# Tuning an antibody Fv against an ABM domain-containing protein

The starting design was an antibody Fv whose heavy chain (HC) lay across the strands and N-terminal loop of an ABM domain-containing protein, while its light chain (LC) met a helix end and nearby loops. All structures and binding outcomes here were computed, not measured.

Target: MPQSTVAIHTTRVLARAGCSGQVEACLSPLIEPTLQMQGCLHFALQQSRNEPLLWHVVGYWQDQASMLAYFESPLMQVYSVLMHSHVVDRLDFQSDCDAAVSGLQKRAG

Starting Fv: VH: EVQLVQSGPELKKPGASVKVSCKASGYTFTNLFMNWVRQAPGQGLEWMGWIIADEGKTTYADDFKGRFVFSLDTSVSTAYLQISSLKAEDTAVYYCERFGDDGNWGQGTLVTVSS VL: DIQVTQSPSSLSASVGDRVTITCITSTDVGYNLNWYQQKPGKVPKLLISGASKLQPGVPSRFSGSGSGTDFTLTISSLQPEDVATYYCLQYRNGIFTFGQGTKVEIK

Numbering is sequential along each chain, and residues without an HC or LC label belong to the target.

At the center, HC Phe33 rested against Val6, Leu41 and Tyr60, flanked by HC Trp50, HC Ile52 and HC Phe99. The rim was more polar: HC Asp54 hydrogen-bonded to Gln46, CDR-H3 ran past Thr5, and the light chain reached Gln36, Gln38 and Gln62. Each variant was compared with its parent, the best design up to then.

## CDR-H2, CDR-H1 and the light-chain loops

HC K57Y was evaluated with LC Y31K. The predicted verdict was a large loss. In the parent, HC Lys57 of CDR-H2 grazed His42 and Gln46, while LC Tyr31 of CDR-L1 lay against Gln38 and shared a backbone hydrogen bond with it. The variant could not be placed reliably, and neither mutation could be singled out.

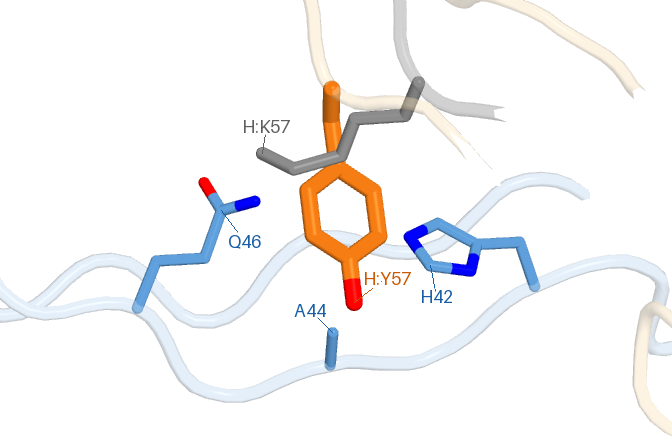
HC K57Y near target His42, Ala44 and Gln46, with the old side chain gray, the new one orange and target residues blue. Only one of the repeated predictions is pictured each time, with dashes for its possible hydrogen bonds; the text follows the consensus of the predictions, so the two can differ.

The variant carrying HC D54Y and LC G94S showed a large loss in computed affinity. HC Asp54 had hydrogen-bonded to Gln46 and Tyr60, and LC Gly94 of CDR-L3 had skimmed Cys40 and Leu41. No dependable binding mode emerged. Both replacements added bulk beside the target's strands, so crowding at either site was plausible.

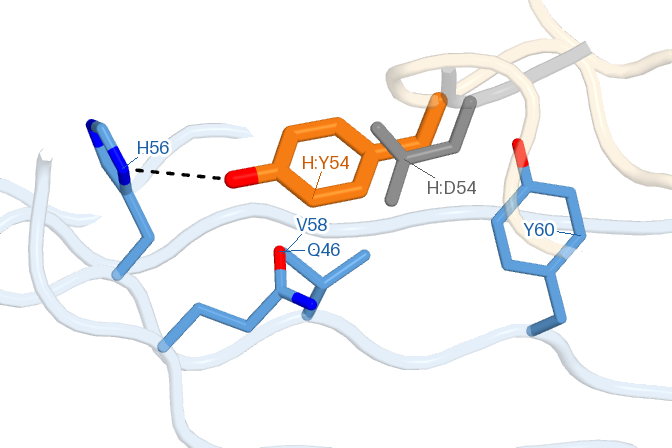
HC D54Y with target Gln46, His56, Val58 and Tyr60.

Taken together, HC Y27S and LC N34E appeared binding-neutral in the model and were not kept. Shortening HC Tyr27 in CDR-H1 removed a marginal contact with Ser4, against which HC Asp101 now settled. LC Glu34 just reached Gln62, where the asparagine had made no lasting contact. Both positions seemed peripheral.

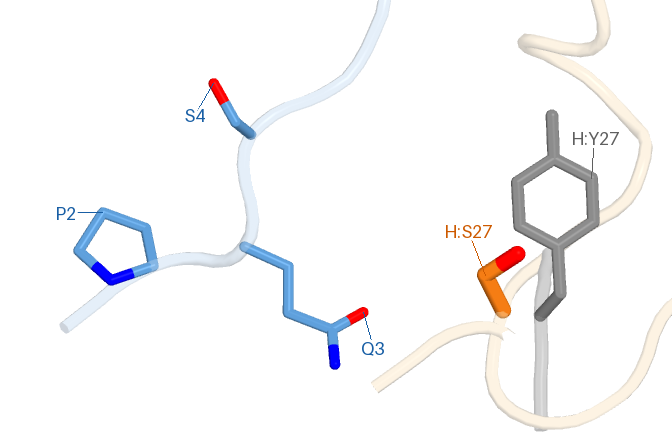
HC Y27S beside target Pro2, Gln3 and Ser4.

The LC G94T variant was predicted to bind far less tightly than the parent. The glycine had only brushed Cys40 and Leu41, yet threonine left the complex without a convincing arrangement. A branched side chain may not have fitted there, or CDR-L3 may have needed backbone angles that glycine adopts easily. Either could also account for the earlier serine variant.

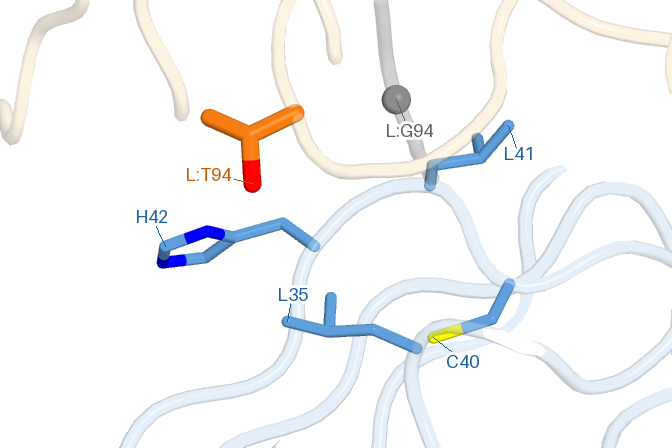
LC G94T with target Leu35, Cys40, Leu41 and His42.

## The central patch and its neighbors

For HC F99N with HC G100R, the computed verdict was a large loss. In CDR-H3, HC Phe99 had covered Leu41, and HC Gly100 had sat close to Thr5, Val6 and Gln62. The variant's placement was uncertain. Exposing the leucine or forcing an arginine into a glycine's space could each have been responsible.

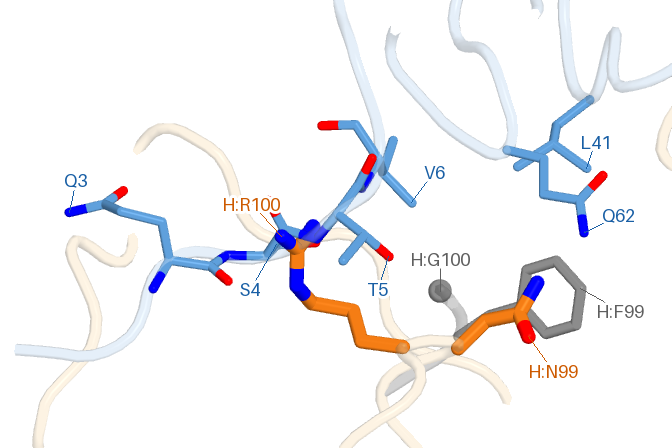
HC F99N and HC G100R laid onto the parent's pose, near target Thr5, Val6, Leu41 and Gln62.

Modelled against the target, HC N31D with HC F33R gave a steep drop in affinity. In CDR-H1, HC Asn31 had leaned on Ile8, and HC Phe33 on Val6, Leu41 and Tyr60. No trustworthy complex resulted. Both mutations put charge opposite largely nonpolar side chains, which probably offered little return for the cost of shedding water.

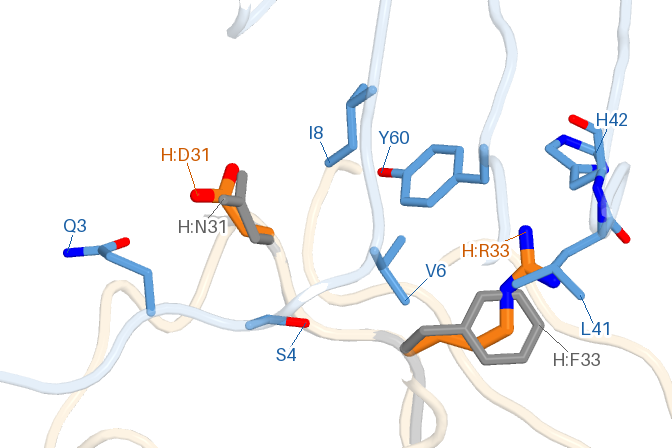
HC N31D and HC F33R laid onto the parent's pose, near target Val6, Ile8, Leu41 and Tyr60.

As a pair, HC T28S and HC D101N looked neutral for predicted binding, so the parent stayed. HC Ser28 lost a faint contact with Gln3. HC Asp101 had held Thr5 through a backbone hydrogen bond while sitting near the like-charged Asp63; the asparagine instead met Ser4 and hydrogen-bonded to Gln62 and Asp63. LC Arg92 lost its bond to Gln36, so gains and losses may have cancelled.

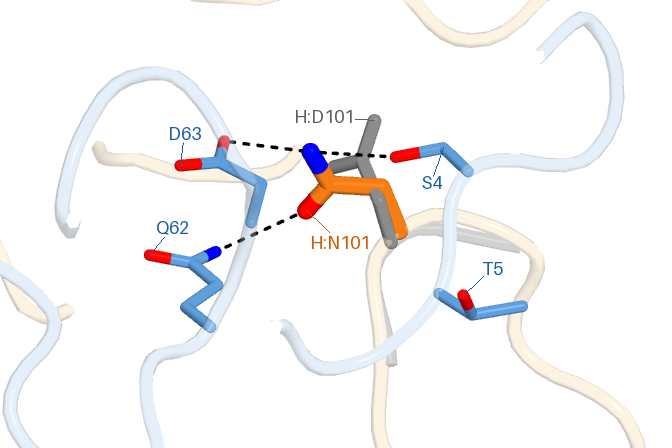
HC D101N among target Ser4, Thr5, Gln62 and Asp63.

With HC N31D and LC Y91H, the Fv was expected to bind less tightly than the parent. HC Asn31 had contacted Ile8, and LC Tyr91 of CDR-L3 had lain against Gln62 and hydrogen-bonded to it. The new contacts could not be established. Aspartate near Ile8 had now featured in two losses, though never alone.

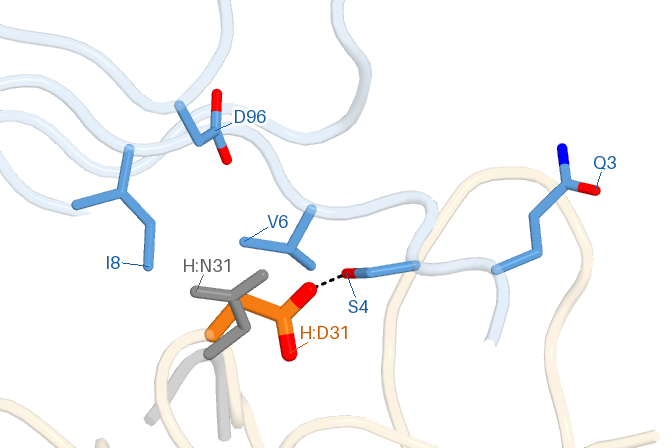
HC N31D near target Ser4, Val6, Ile8 and Asp96.

## CDR-H3, CDR-H1 and CDR-L1

HC D102Y was evaluated with LC Y31K. The predicted verdict was a large gain, and this became the parent. HC Asp102 had pressed against Thr5, whereas the tyrosine only skimmed Gln3 and Thr5. LC Lys31 kept the backbone hydrogen bond to Gln38 without the old ring's packing. Nearby, Gln62 switched its hydrogen bond from LC Tyr91 to HC Asp101, and LC Tyr91 gained contact with Leu41.

Those contacts hardly explained so large a gain, although removing negative charge from a loop near Asp63 might have helped. Since LC Y31K was tolerated here, suspicion for the first loss shifted toward HC K57Y.

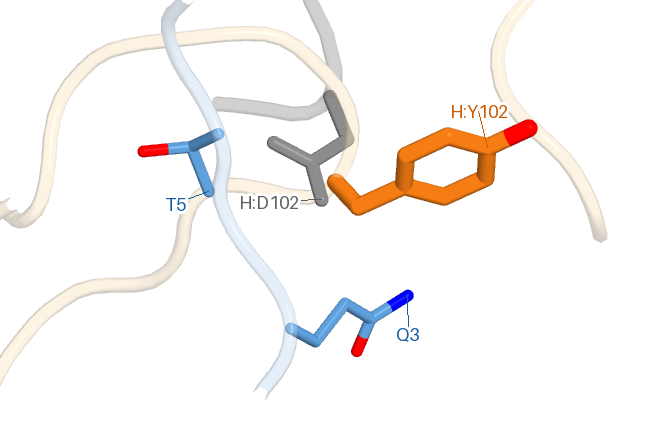
HC D102Y beside target Gln3 and Thr5.

Variant HC N31F showed a loss in computed affinity. The asparagine had rested on Ser4 and Ile8; phenylalanine kept Ile8 and reached Asp96 and Cys97. CDR-H3 also gained packing against Thr5, and LC Tyr91 regained its bond to Gln62. The added contacts did not explain the loss, but perhaps this edge suited a small, neutral, polar residue.

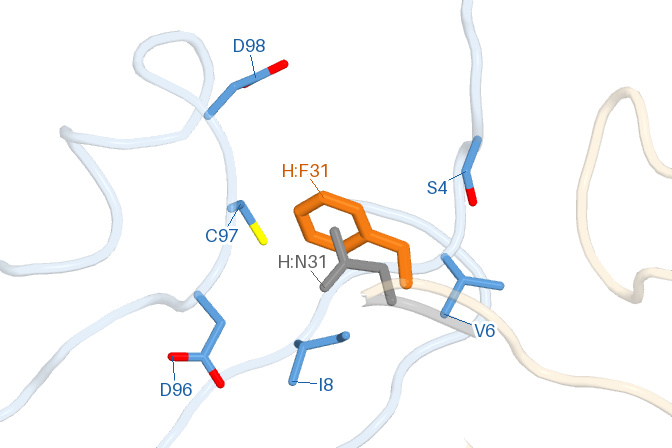
HC N31F with target Ser4, Ile8, Asp96 and Cys97.

Together, HC D101E and LC Y91M appeared to disfavor binding in the model. HC Glu101 moved its main-chain hydrogen bond from Thr5 to Gln62 and lay against Asp63, an unpromising place for an acid. LC Met91 lacked the tyrosine's close fit to Leu41 and Gln62. LC Phe96 picked up Leu41, but LC Asn32 lost its bond to Gln38. Either mutation could have carried the cost.

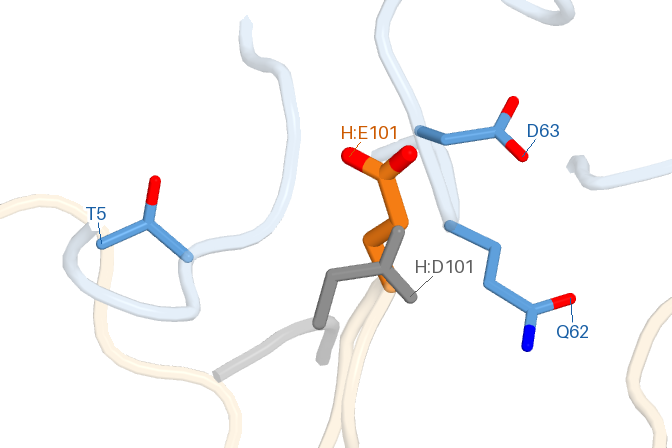
HC D101E near target Thr5, Gln62 and Asp63.

The variant with HC Y27L and LC N32D was predicted to bind more tightly than the parent, and replaced it. HC Leu27 grazed Gln3, as the tyrosine had. LC Asp32 stayed against Gln38 and kept the hydrogen bond to the Gly39 backbone, although both it and LC Lys31 lost their bonds to Gln38. LC Arg92 gained one to the Gln36 backbone. A carboxylate is a good acceptor for a backbone amide, which may have helped, but neither mutation was tested alone.

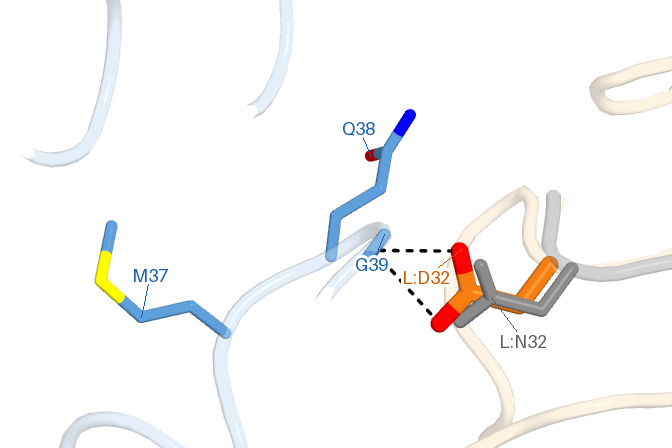
LC N32D beside target Met37, Gln38 and Gly39.

## The strand face

For HC F33W with HC F99S, the computed verdict was a large loss. Both phenylalanines had contacted Leu41, with HC Phe33 also covering Val6 and Tyr60 and HC Phe99 making a backbone hydrogen bond to Thr5. The variant found no clear seat on the target. Tryptophan may have been too big, serine too small and polar, or both.

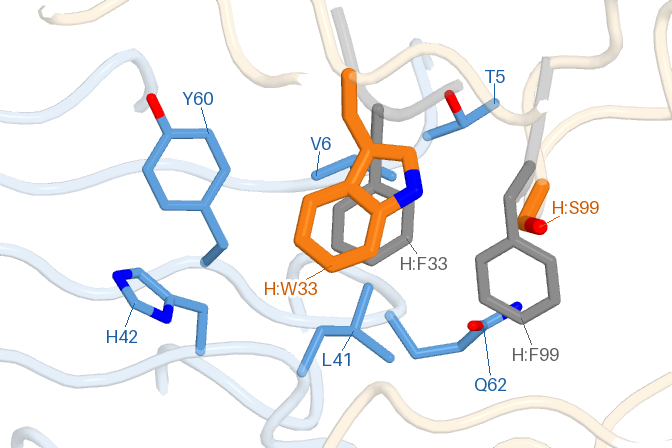
HC F33W and HC F99S with target Thr5, Val6, Leu41 and Tyr60.

Variant HC K57S showed essentially no change in predicted affinity and was not carried forward. Serine gave up the lysine's glancing contacts with His42, Ala44 and Gln46, while HC Arg98 gained a hydrogen bond to the Gln3 backbone. The lysine seemed dispensable, though that did not mean a bulky ring would fit.

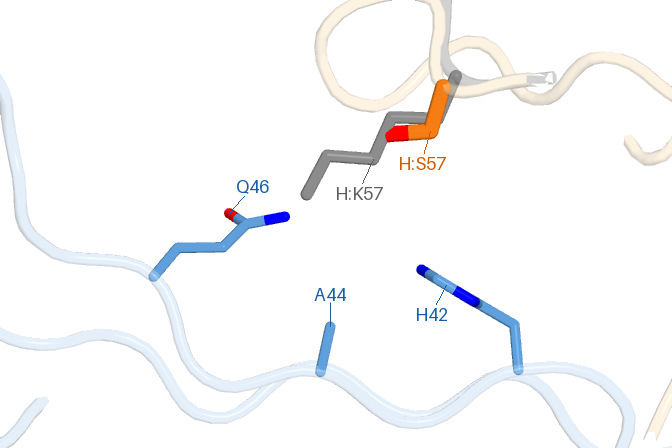
HC K57S near target His42, Ala44 and Gln46.

## The target loops around Gln38 and Gln62

In combination, HC D101T and LC D32Q appeared to disfavor modelled binding strongly. HC Thr101 lost the aspartate's hydrogen bonds to Thr5 and Gln62, and LC Gln32 still met Gln38 but no longer bonded to Gly39. HC Phe99 also let go of Thr5, and HC Tyr102 of Pro2. Loosening backbone contacts on both sides probably outweighed any relief from repulsion near Asp63.

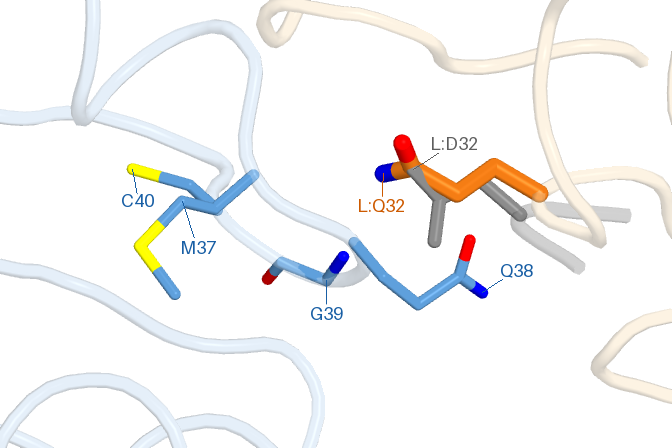
LC D32Q with target Met37, Gln38, Gly39 and Cys40.

The LC G30K variant was expected to bind more tightly than the parent, and was kept. Glycine at this CDR-L1 position had made no persistent contact, whereas lysine lay along Gln38. LC Arg92 also gained packing and a further hydrogen bond with Gln36. The gain belonged to this mutation alone, plausibly because lysine's long chain covered exposed loop surface while its charge stayed solvated.

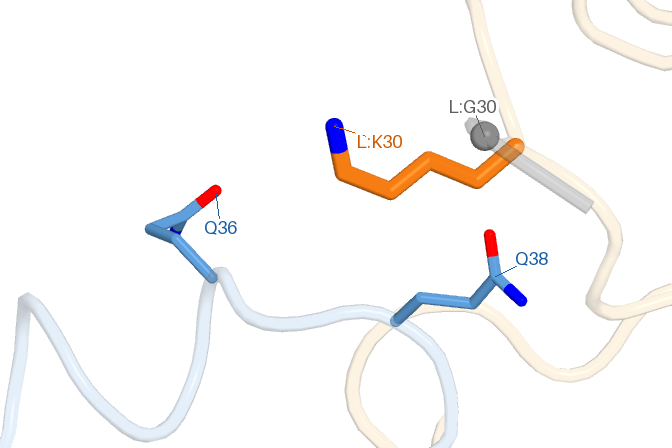
LC G30K beside target Gln36 and Gln38.

HC F99W was evaluated with HC G103P. The predicted verdict was a loss. HC Trp99 kept the backbone bond to Thr5 but left Leu41 to contact and hydrogen-bond with Gln62, while HC Pro103 lost the glycine's slight contact with Thr5. HC Asp101 lost its bond to Gln62, LC Tyr91 its packing with Leu41, and LC Lys31 its packing with Gln38. The larger ring may have displaced its neighbors, or proline may have reshaped CDR-H3.

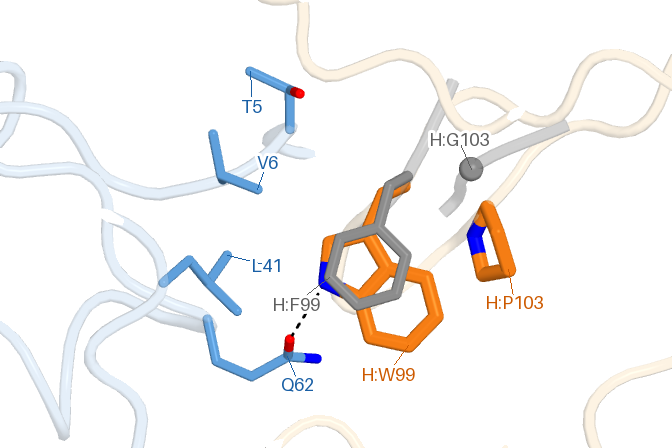
HC F99W and HC G103P with target Thr5, Val6, Leu41 and Gln62.

## The whole interface

The best design carried HC Y27L, HC D102Y, LC G30K, LC Y31K and LC N32D. It was predicted to bind far better than the start, with a confidently modelled interface that also included a salt bridge from LC Lys53 to Asp63.

Final Fv: VH: EVQLVQSGPELKKPGASVKVSCKASGLTFTNLFMNWVRQAPGQGLEWMGWIIADEGKTTYADDFKGRFVFSLDTSVSTAYLQISSLKAEDTAVYYCERFGDYGNWGQGTLVTVSS VL: DIQVTQSPSSLSASVGDRVTITCITSTDVKKDLNWYQQKPGKVPKLLISGASKLQPGVPSRFSGSGSGTDFTLTISSLQPEDVATYYCLQYRNGIFTFGQGTKVEIK

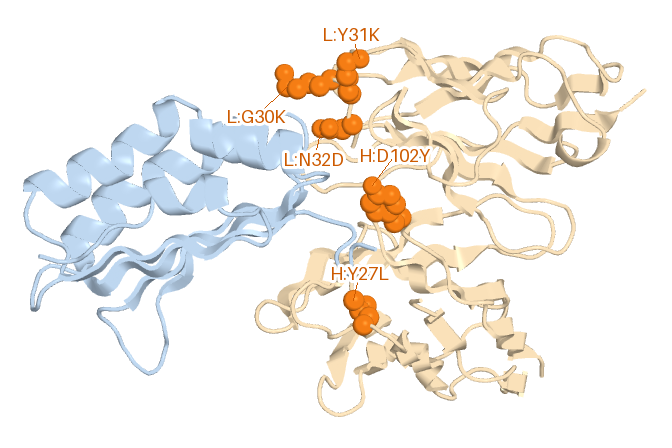
The final complex, with the target pale blue, the binder pale orange and side chains that differ from the start as orange spheres.

The predictions favored an aromatic center over Val6, Leu41 and Tyr60, supplied by HC Phe33, HC Phe99 and LC Tyr91, with HC Asp54 bonding to Gln46 alongside. Every variant altering these residues fared worse, although each carried a second mutation. HC Trp50 and HC Ile52 covered His42 but were never varied.

At the rim, they favored short polar residues and hydrogen bonds to the target's backbone: HC Asp101 at Thr5, where asparagine also seemed tolerable, and LC Asp32 at Gly39. Long basic side chains suited Gln36 and Gln38, with LC Lys30 the clearest case and LC Lys31 and LC Arg92 beside it. HC Tyr102 and HC Leu27, near the target's N-terminus, were supported only as halves of pairs.

The clearest things to avoid were threonine in place of LC Gly94 and phenylalanine in place of HC Asn31. Less directly, the predictions argued against charge facing the nonpolar patch, resizing the central rings, and extending an acid toward Asp63.